# Side-chain recognition between an antibody Fv and a VapC family toxin

The target is a type II toxin-antitoxin system VapC family toxin from Mesorhizobium.

Target sequence: MFTDDVAVRRLKILVQQYVETRKKRHDVISTAKAGTAIREVMPSCPLSGKAFDDLIAACAIEHGLAVLFDNPGTSGTEI

Starting antibody Fv: VH: QVQLQESGPGLVKPSETLSLTCTVSGFPVFDYYLHWVRQAPGKGLEWLGVIGDKRETDYNTPFTSRLTISVDTSKNQFSLKLSSVTAADTAVYYCARQLLDAFDHWGQGTLVTVSS VL: EIVLTQSPDFQSVTPKEKVTITCRASQSVEDSLHWYQQKPDQSPKLLIKHAETAESGIPSRFSGSGSGTDFTLTINSLEAEDAATYYCQQFTSKILTFGQGTKLEIK

The two are predicted to dock like this:
Amino acid sequence: MFTDDVAVRRLKILVQQYVETRKKRHDVISTAKAGTAIREVMPSCPLSGKAFDDLIAACAIEHGLAVLFDNPGTSGTEI
Amino acid sequence: QVQLQESGPGLVKPSETLSLTCTVSGFPVFDYYLHWVRQAPGKGLEWLGVIGDKRETDYNTPFTSRLTISVDTSKNQFSLKLSSVTAADTAVYYCARQLLDAFDHWGQGTLVTVSS
Amino acid sequence: EIVLTQSPDFQSVTPKEKVTITCRASQSVEDSLHWYQQKPDQSPKLLIKHAETAESGIPSRFSGSGSGTDFTLTINSLEAEDAATYYCQQFTSKILTFGQGTKLEIK
């Protein structure tokens, strides 16, 4: 297993933990807030920009939660 | 820098309402789940409840009828009210920030004594 | 409600000893089990998160292990400053709970 693959697997676990915690309280998932919280736990986050937002959004959708794309630091592709 | 600080009266009479405020800095209250935890003298930690982004709350079972947690986003503060207090409510009260599912920052705590 | 039971309640220990504290959950908490250190007259401090991940700045002598219902906090080569009460905490439901605490005193 490559080092990047291990880090991405850890990131997916953190994203799932974040989304599951927010689901308990019926939150809309903010990609900006999720990014801030996850990077506090994992400062060397292996994904950024659109790839990061897509991972968060995919997990939120799997849990039936709405997503707010509010991370203005992403590549600007969504604006 | 992330910081939380509890404030409020240190002495409350039995049957009255205990009221505390937690002032936070270094992050907006609206971005994180925020908790109250207390500790009776010589005893362990007891979780009281949480308030989230949409002002939704969950309270520990023994407190559901007496506890109110609220937030003031304009002051970057959240508050606790515990009604009908007795001596059993004497404790150090802490506010704490949730990062994922753990409490990564705590206030210094404030002692509230319930006494005649 | 998930009950967390720590062992021992109290231990008097000598510096440089290895100390093991256990936490048992009444039902599985998977890896959502966290450890806090509380020194006298201080606020709790997050020590280990998700069973085994040390918080930033925590000395390497602290380690955690376990999953499901049985968890362990280990302090290798205990130092005098480690005199404190240690709490486990779970968050797998809307109601969070703490263990009753384990108090360590340094001889």

The site is largely helical. One stretch of the target presents Q17, Y18, R22, K24 and R25, a loop carries D27, and a second helical stretch presents K33, A37, E40 and V41. Charged side chains thus accompany a small nonpolar patch, and the antibody's heavy chain makes most of the contacts.

Antibody residues are marked HC (heavy chain) or LC (light chain), and unmarked residues belong to the target. Numbering is sequential along each chain and follows no antibody scheme. All structures and binding outcomes here are computed predictions, not measurements. Each variant is compared with the parent sequence, the best design up to that point.

## 1. HC Y33L

With HC Y33L applied, predicted binding to the target is reduced. In the parent sequence, this CDR-H1 tyrosine lies against R22 and R25 and hydrogen-bonds to D27. The leucine variant cannot be placed on the target with confidence. Leucine has neither a flat ring to lay against arginines nor a hydroxyl for the aspartate, which probably accounts for the loss. Tyrosine stays.

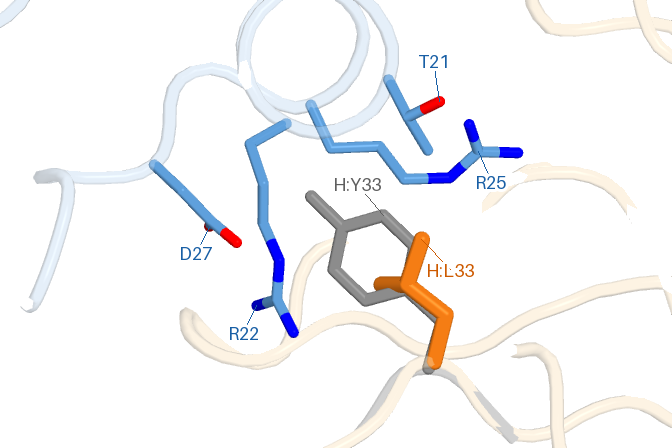
HC Y33L overlaid on the parent's pose, with the old side chain in gray, the new one in orange, and target T21, R22, R25 and D27 in blue. Throughout, dashed lines are the polar contacts of just the one model drawn; the text follows the consensus of the predictions, so the two can differ.

## 2. HC F30S

Variant HC F30S shows a gain in predicted affinity. This CDR-H1 position makes a backbone hydrogen bond to K33 with either side chain, while LC F91 loses its packing against R25. These contacts do not explain the gain, although they suggest that the phenyl ring is dispensable. The substitution enters the parent sequence.

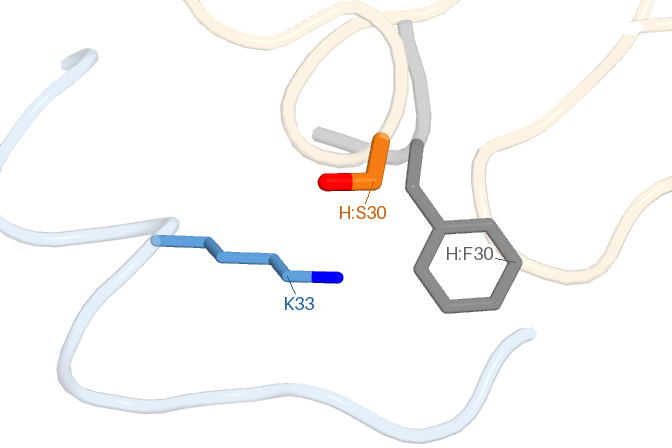
HC F30S beside target K33.

## 3. HC D53L

Set against the parent sequence, the HC D53L variant is predicted to bind far worse. The CDR-H2 aspartate forms salt bridges with R22 and K33, though it also lies near the like-charged D27. No reliable pose emerges with leucine. Attraction to the two basic residues appears to outweigh any repulsion from D27, and the aspartate is kept.

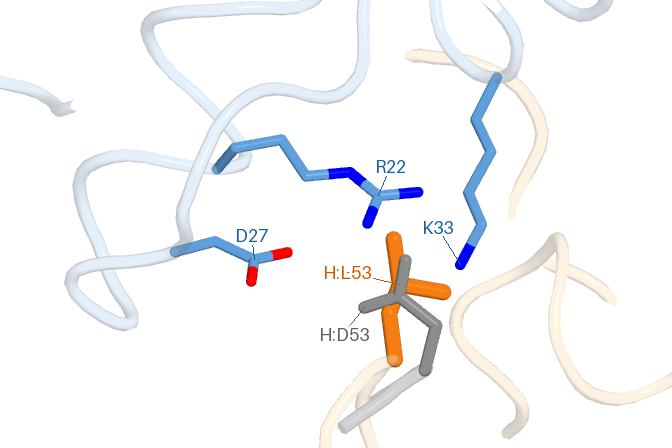
HC D53L overlaid on the parent's pose, with target R22, D27 and K33.

## 4. HC L99F

The HC L99F variant's computed affinity for the target decreases sharply. The leucine, in CDR-H3, rests on A37, E40 and V41, which share one face of a helix. With phenylalanine the binding geometry becomes uncertain, possibly because a larger, rigid ring cannot settle on that surface. The substitution is not retained.

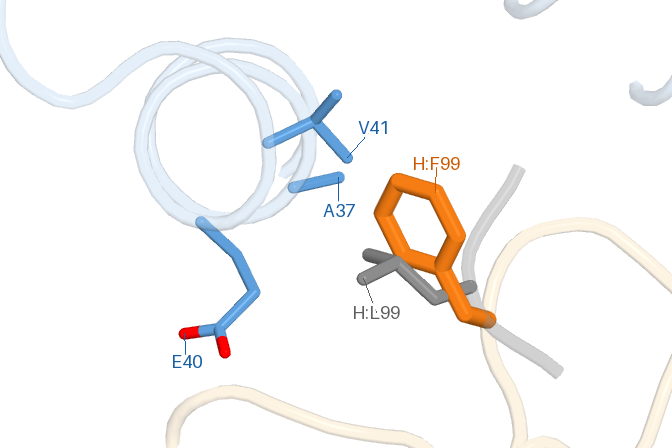
HC L99F with target A37, E40 and V41.

## 5. HC G52T

Given HC G52T, binding is expected to improve. The CDR-H2 glycine has no consistent contact with the target, and threonine only grazes R25. Most of the change lies elsewhere: HC K54 gains a hydrogen bond to the V28 backbone, HC L100 adds packing against A37 and I38, and HC E56 is no longer close to the like-charged D27. Replacing a flexible glycine may steady the loop and help seat the rest of the interface. HC T52 is carried forward alongside HC S30.

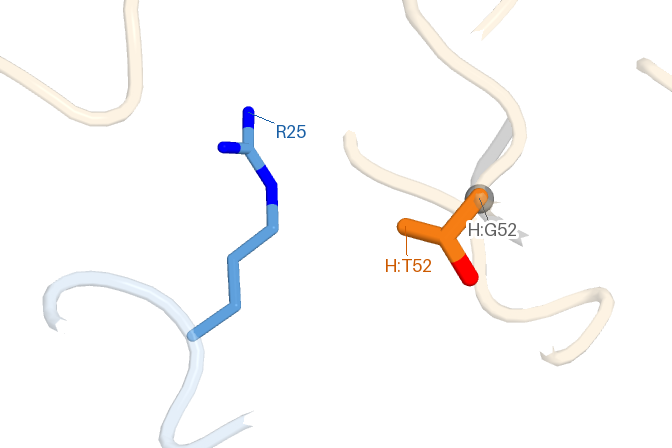
HC G52T beside target R25.

## 6. HC L99D

Against the target, HC L99D makes for a much weaker predicted binder. Leucine's fit against A37, E40 and V41 gives way to a complex that cannot be modelled reliably. Aspartate would offer little to the two nonpolar residues and would put a negative charge beside E40, so both packing and charge probably count against it. The parent sequence stands.

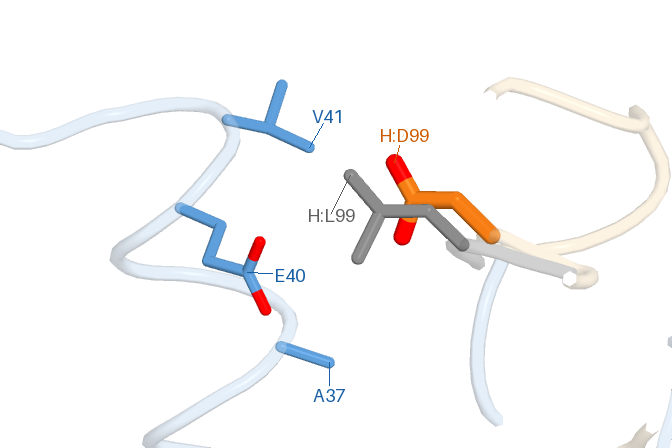
HC L99D overlaid on the parent's pose, with target A37, E40 and V41.

## 7. HC Y33F

With HC Y33F applied, modelled binding is greatly reduced. The ring still meets R22, but the hydrogen bond to D27 and the packing against R25 disappear. Nearby, HC D31 loses contact with K33, HC D53 exchanges a salt bridge with K33 for one with R22, and HC E56 again approaches D27. Since only a hydroxyl has been removed, its bond to D27 seems to organize this part of the interface. Tyrosine is retained.

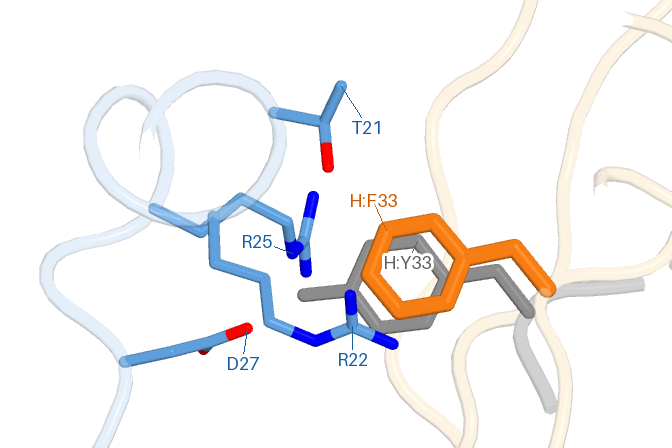
HC Y33F with target T21, R22, R25 and D27.

## 8. HC R97K

Variant HC R97K shows a loss in computed affinity. Both residues form a salt bridge from the base of CDR-H3 to E40. With lysine, HC D58 gains packing against R25, but HC D31 no longer rests on K33, nor LC K94 on R25. Charge alone is apparently not enough, and arginine's broad guanidinium group may hold a geometry that lysine's amine does not. Arginine stays.

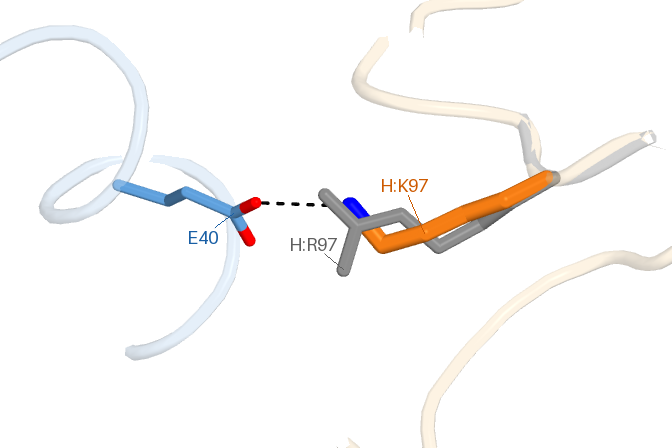
HC R97K beside target E40.

## 9. HC V50Y

Compared with the parent sequence, the HC V50Y variant is predicted to bind much less well. The CDR-H2 valine makes only glancing contact with R25, and the tyrosine variant has no dependable pose. A bulky ring may crowd R25 or the antibody residues around it, since a light contact need not imply spare room. Valine is kept.

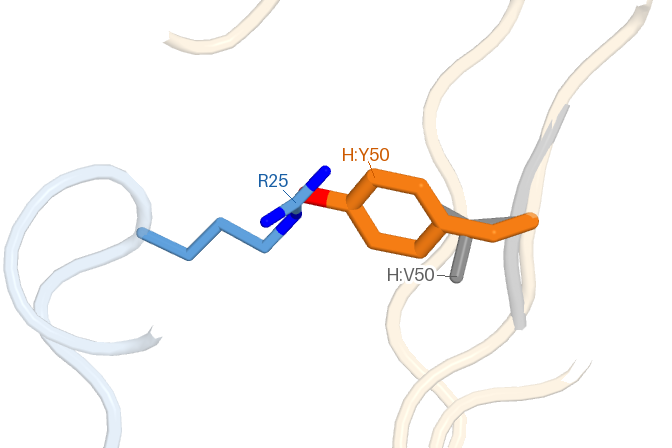
HC V50Y overlaid on the parent's pose, with target R25.

## 10. LC T92Y

The LC T92Y variant's predicted affinity for the target increases. This CDR-L3 position keeps its backbone hydrogen bond to K24, and the new contacts arise in the heavy chain. Backbone hydrogen bonds link HC D53 to K33 and HC L100 to R22, while HC K54 settles against V28 and is no longer near the like-charged K33. The benefit therefore seems indirect, perhaps through a small shift in how the Fv sits. LC Y92 joins the parent sequence.

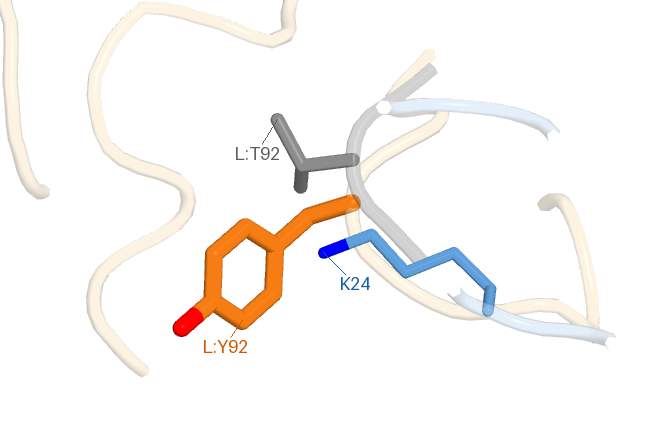
LC T92Y beside target K24.

## 11. HC L100W

Given HC L100W, binding is expected to be severely diminished. This CDR-H3 leucine nestles among L14, Y18, A37, I38 and V41, bridging both helical stretches, and makes a backbone hydrogen bond to R22. The tryptophan variant cannot be positioned with confidence. Its indole is probably too large for a hydrophobic pocket that leucine already fills, and leucine remains.

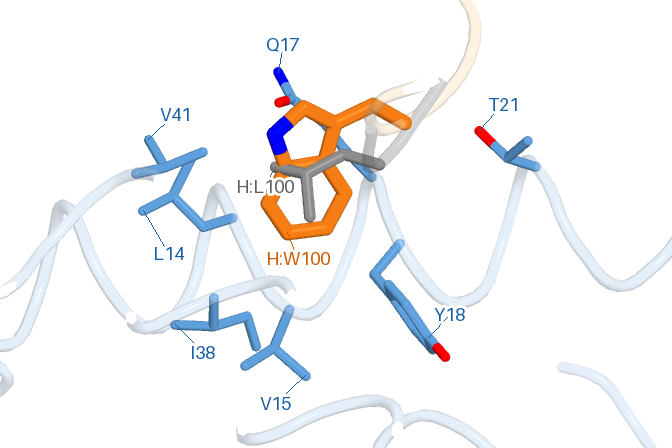
HC L100W with target L14, V15, Q17, Y18, T21, I38 and V41.

## 12. HC L99M

HC L99M makes for a far poorer predicted binder. Methionine is nonpolar and close to leucine in volume, yet no reliable pose replaces the parent's packing against A37, E40 and V41. Taken with the phenylalanine and aspartate variants, this suggests that the surface selects for leucine's compact, branched shape as well as its hydrophobicity. The parent sequence is unchanged.

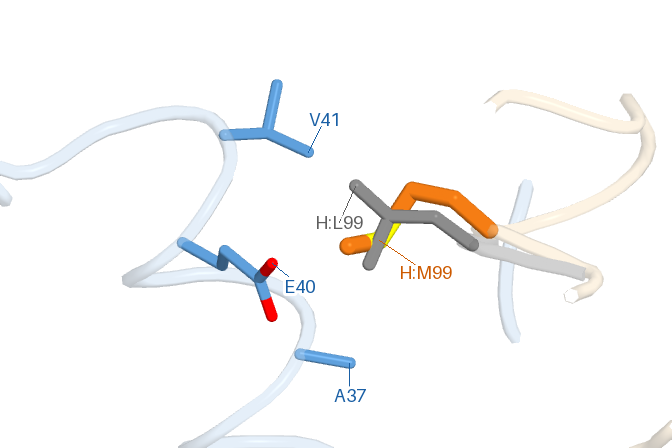
HC L99M overlaid on the parent's pose, with target A37, E40 and V41.

## 13. HC Y33K

With HC Y33K applied, predicted binding falls steeply. Tyrosine engages R22, R25 and D27 together, whereas the lysine variant's placement is uncertain. Lysine could in principle pair with D27, but it lacks the ring and hydroxyl and would bring a positive charge close to two arginines, a likely further cost. The substitution is dropped.

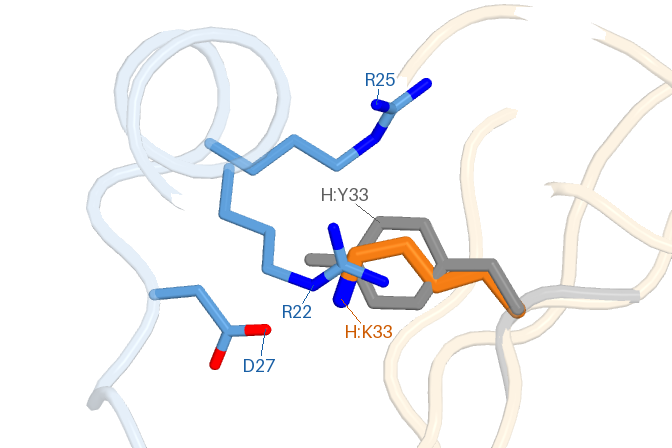
HC Y33K overlaid on the parent's pose, with target R22, R25 and D27.

## 14. HC T52W

Variant HC T52W shows essentially no change in predicted affinity. Threonine only brushes R25 and D27, while tryptophan lies against R25 and HC Y33 gains packing against D27. In exchange, HC D53 loses its backbone hydrogen bond and packing with K33, and HC K54 loses its salt bridge to D27. Gains and losses appear to cancel, and the similar result for such different side chains fits the idea that replacing glycine is what matters. Threonine stays.

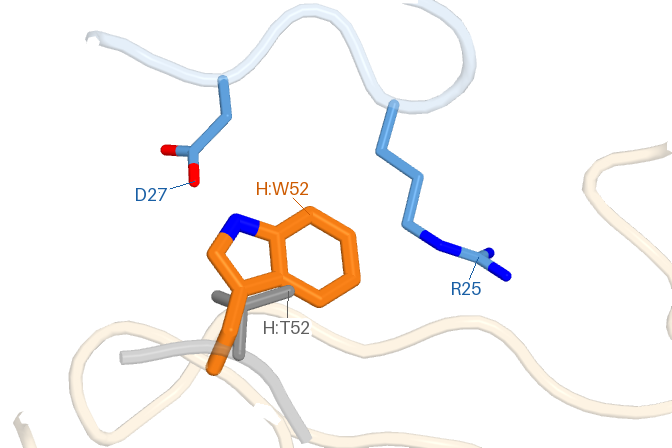
HC T52W with target R25 and D27.

## 15. HC D101R

Relative to the parent sequence, the HC D101R variant is predicted to bind far more weakly. The CDR-H3 aspartate sits against T21, and arginine yields no trustworthy pose. A long, positive side chain may be both too large for this position and repelled by the nearby R22 and K24. Aspartate is retained.

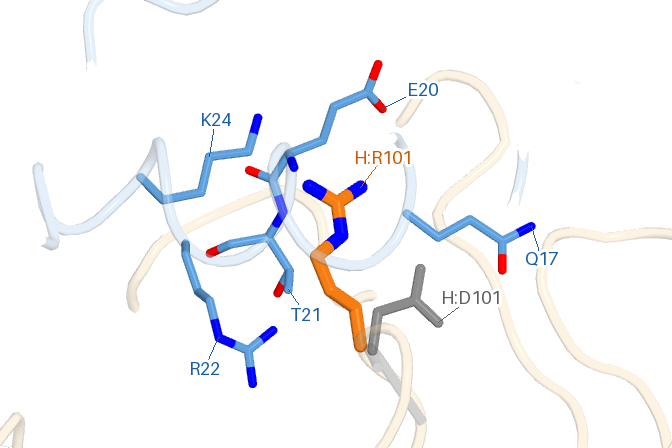
HC D101R overlaid on the parent's pose, with target Q17, E20, T21, R22 and K24.

## 16. HC D101N

The HC D101N variant's modelled affinity decreases greatly. Asparagine nearly matches aspartate in size and shape, yet the complex again cannot be placed reliably. The parent's contact with T21 does not explain this sensitivity. Both substitutions here remove a negative charge, which may complement the basic target surface or support the conformation of CDR-H3. The parent sequence stands.

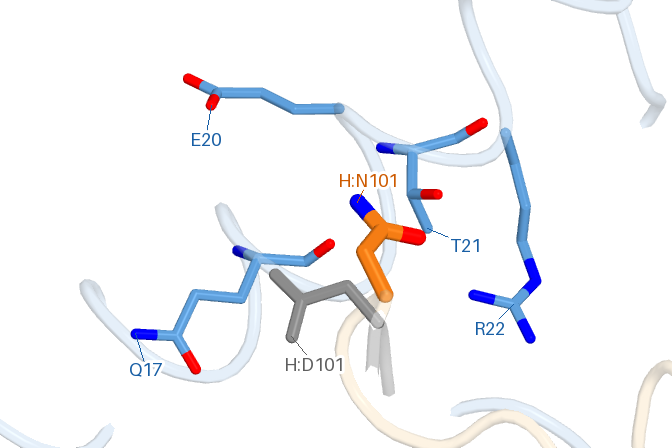
HC D101N overlaid on the parent's pose, with target Q17, E20, T21 and R22.

## The best design and what the target favors

The best design combines HC F30S, HC G52T and LC T92Y. It has a confidently modelled interface and is predicted to bind far better than the starting Fv.

Final sequence: VH: QVQLQESGPGLVKPSETLSLTCTVSGFPVSDYYLHWVRQAPGKGLEWLGVITDKRETDYNTPFTSRLTISVDTSKNQFSLKLSSVTAADTAVYYCARQLLDAFDHWGQGTLVTVSS VL: EIVLTQSPDFQSVTPKEKVTITCRASQSVEDSLHWYQQKPDQSPKLLIKHAETAESGIPSRFSGSGSGTDFTLTINSLEAEDAATYYCQQFYSKILTFGQGTKLEIK

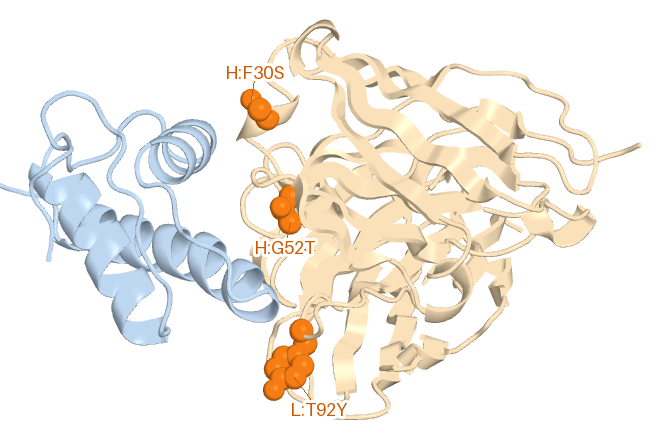
The whole final complex, with the target in pale blue, the antibody in pale orange, and side chains that differ from the start as orange spheres.

The predictions favor a closely fitted hydrophobic center: leucine at HC 99 against A37, E40 and V41, and leucine at HC 100 among L14, Y18, A37, I38 and V41. Around it they favor tyrosine at HC 33, with its hydroxyl on D27, aspartate at HC 53 for K33, arginine at HC 97 for E40, and aspartate at HC 101 beside T21.

The supporting positions seem to act indirectly. Serine is preferred to phenylalanine at HC 30, and tyrosine to threonine at LC 92. At HC 52, threonine is preferred to glycine, and tryptophan does about as well as threonine.

The predictions disfavor large aromatic side chains at HC 50, 99 and 100, a negative charge at HC 99, leucine or lysine at HC 33, and loss of the carboxylate at HC 53 or 101. Even the conservative substitutions HC Y33F, HC R97K, HC L99M and HC D101N lower predicted binding, so at the positions that carry this interface, side-chain shape, charge and hydrogen-bonding groups are best preserved together.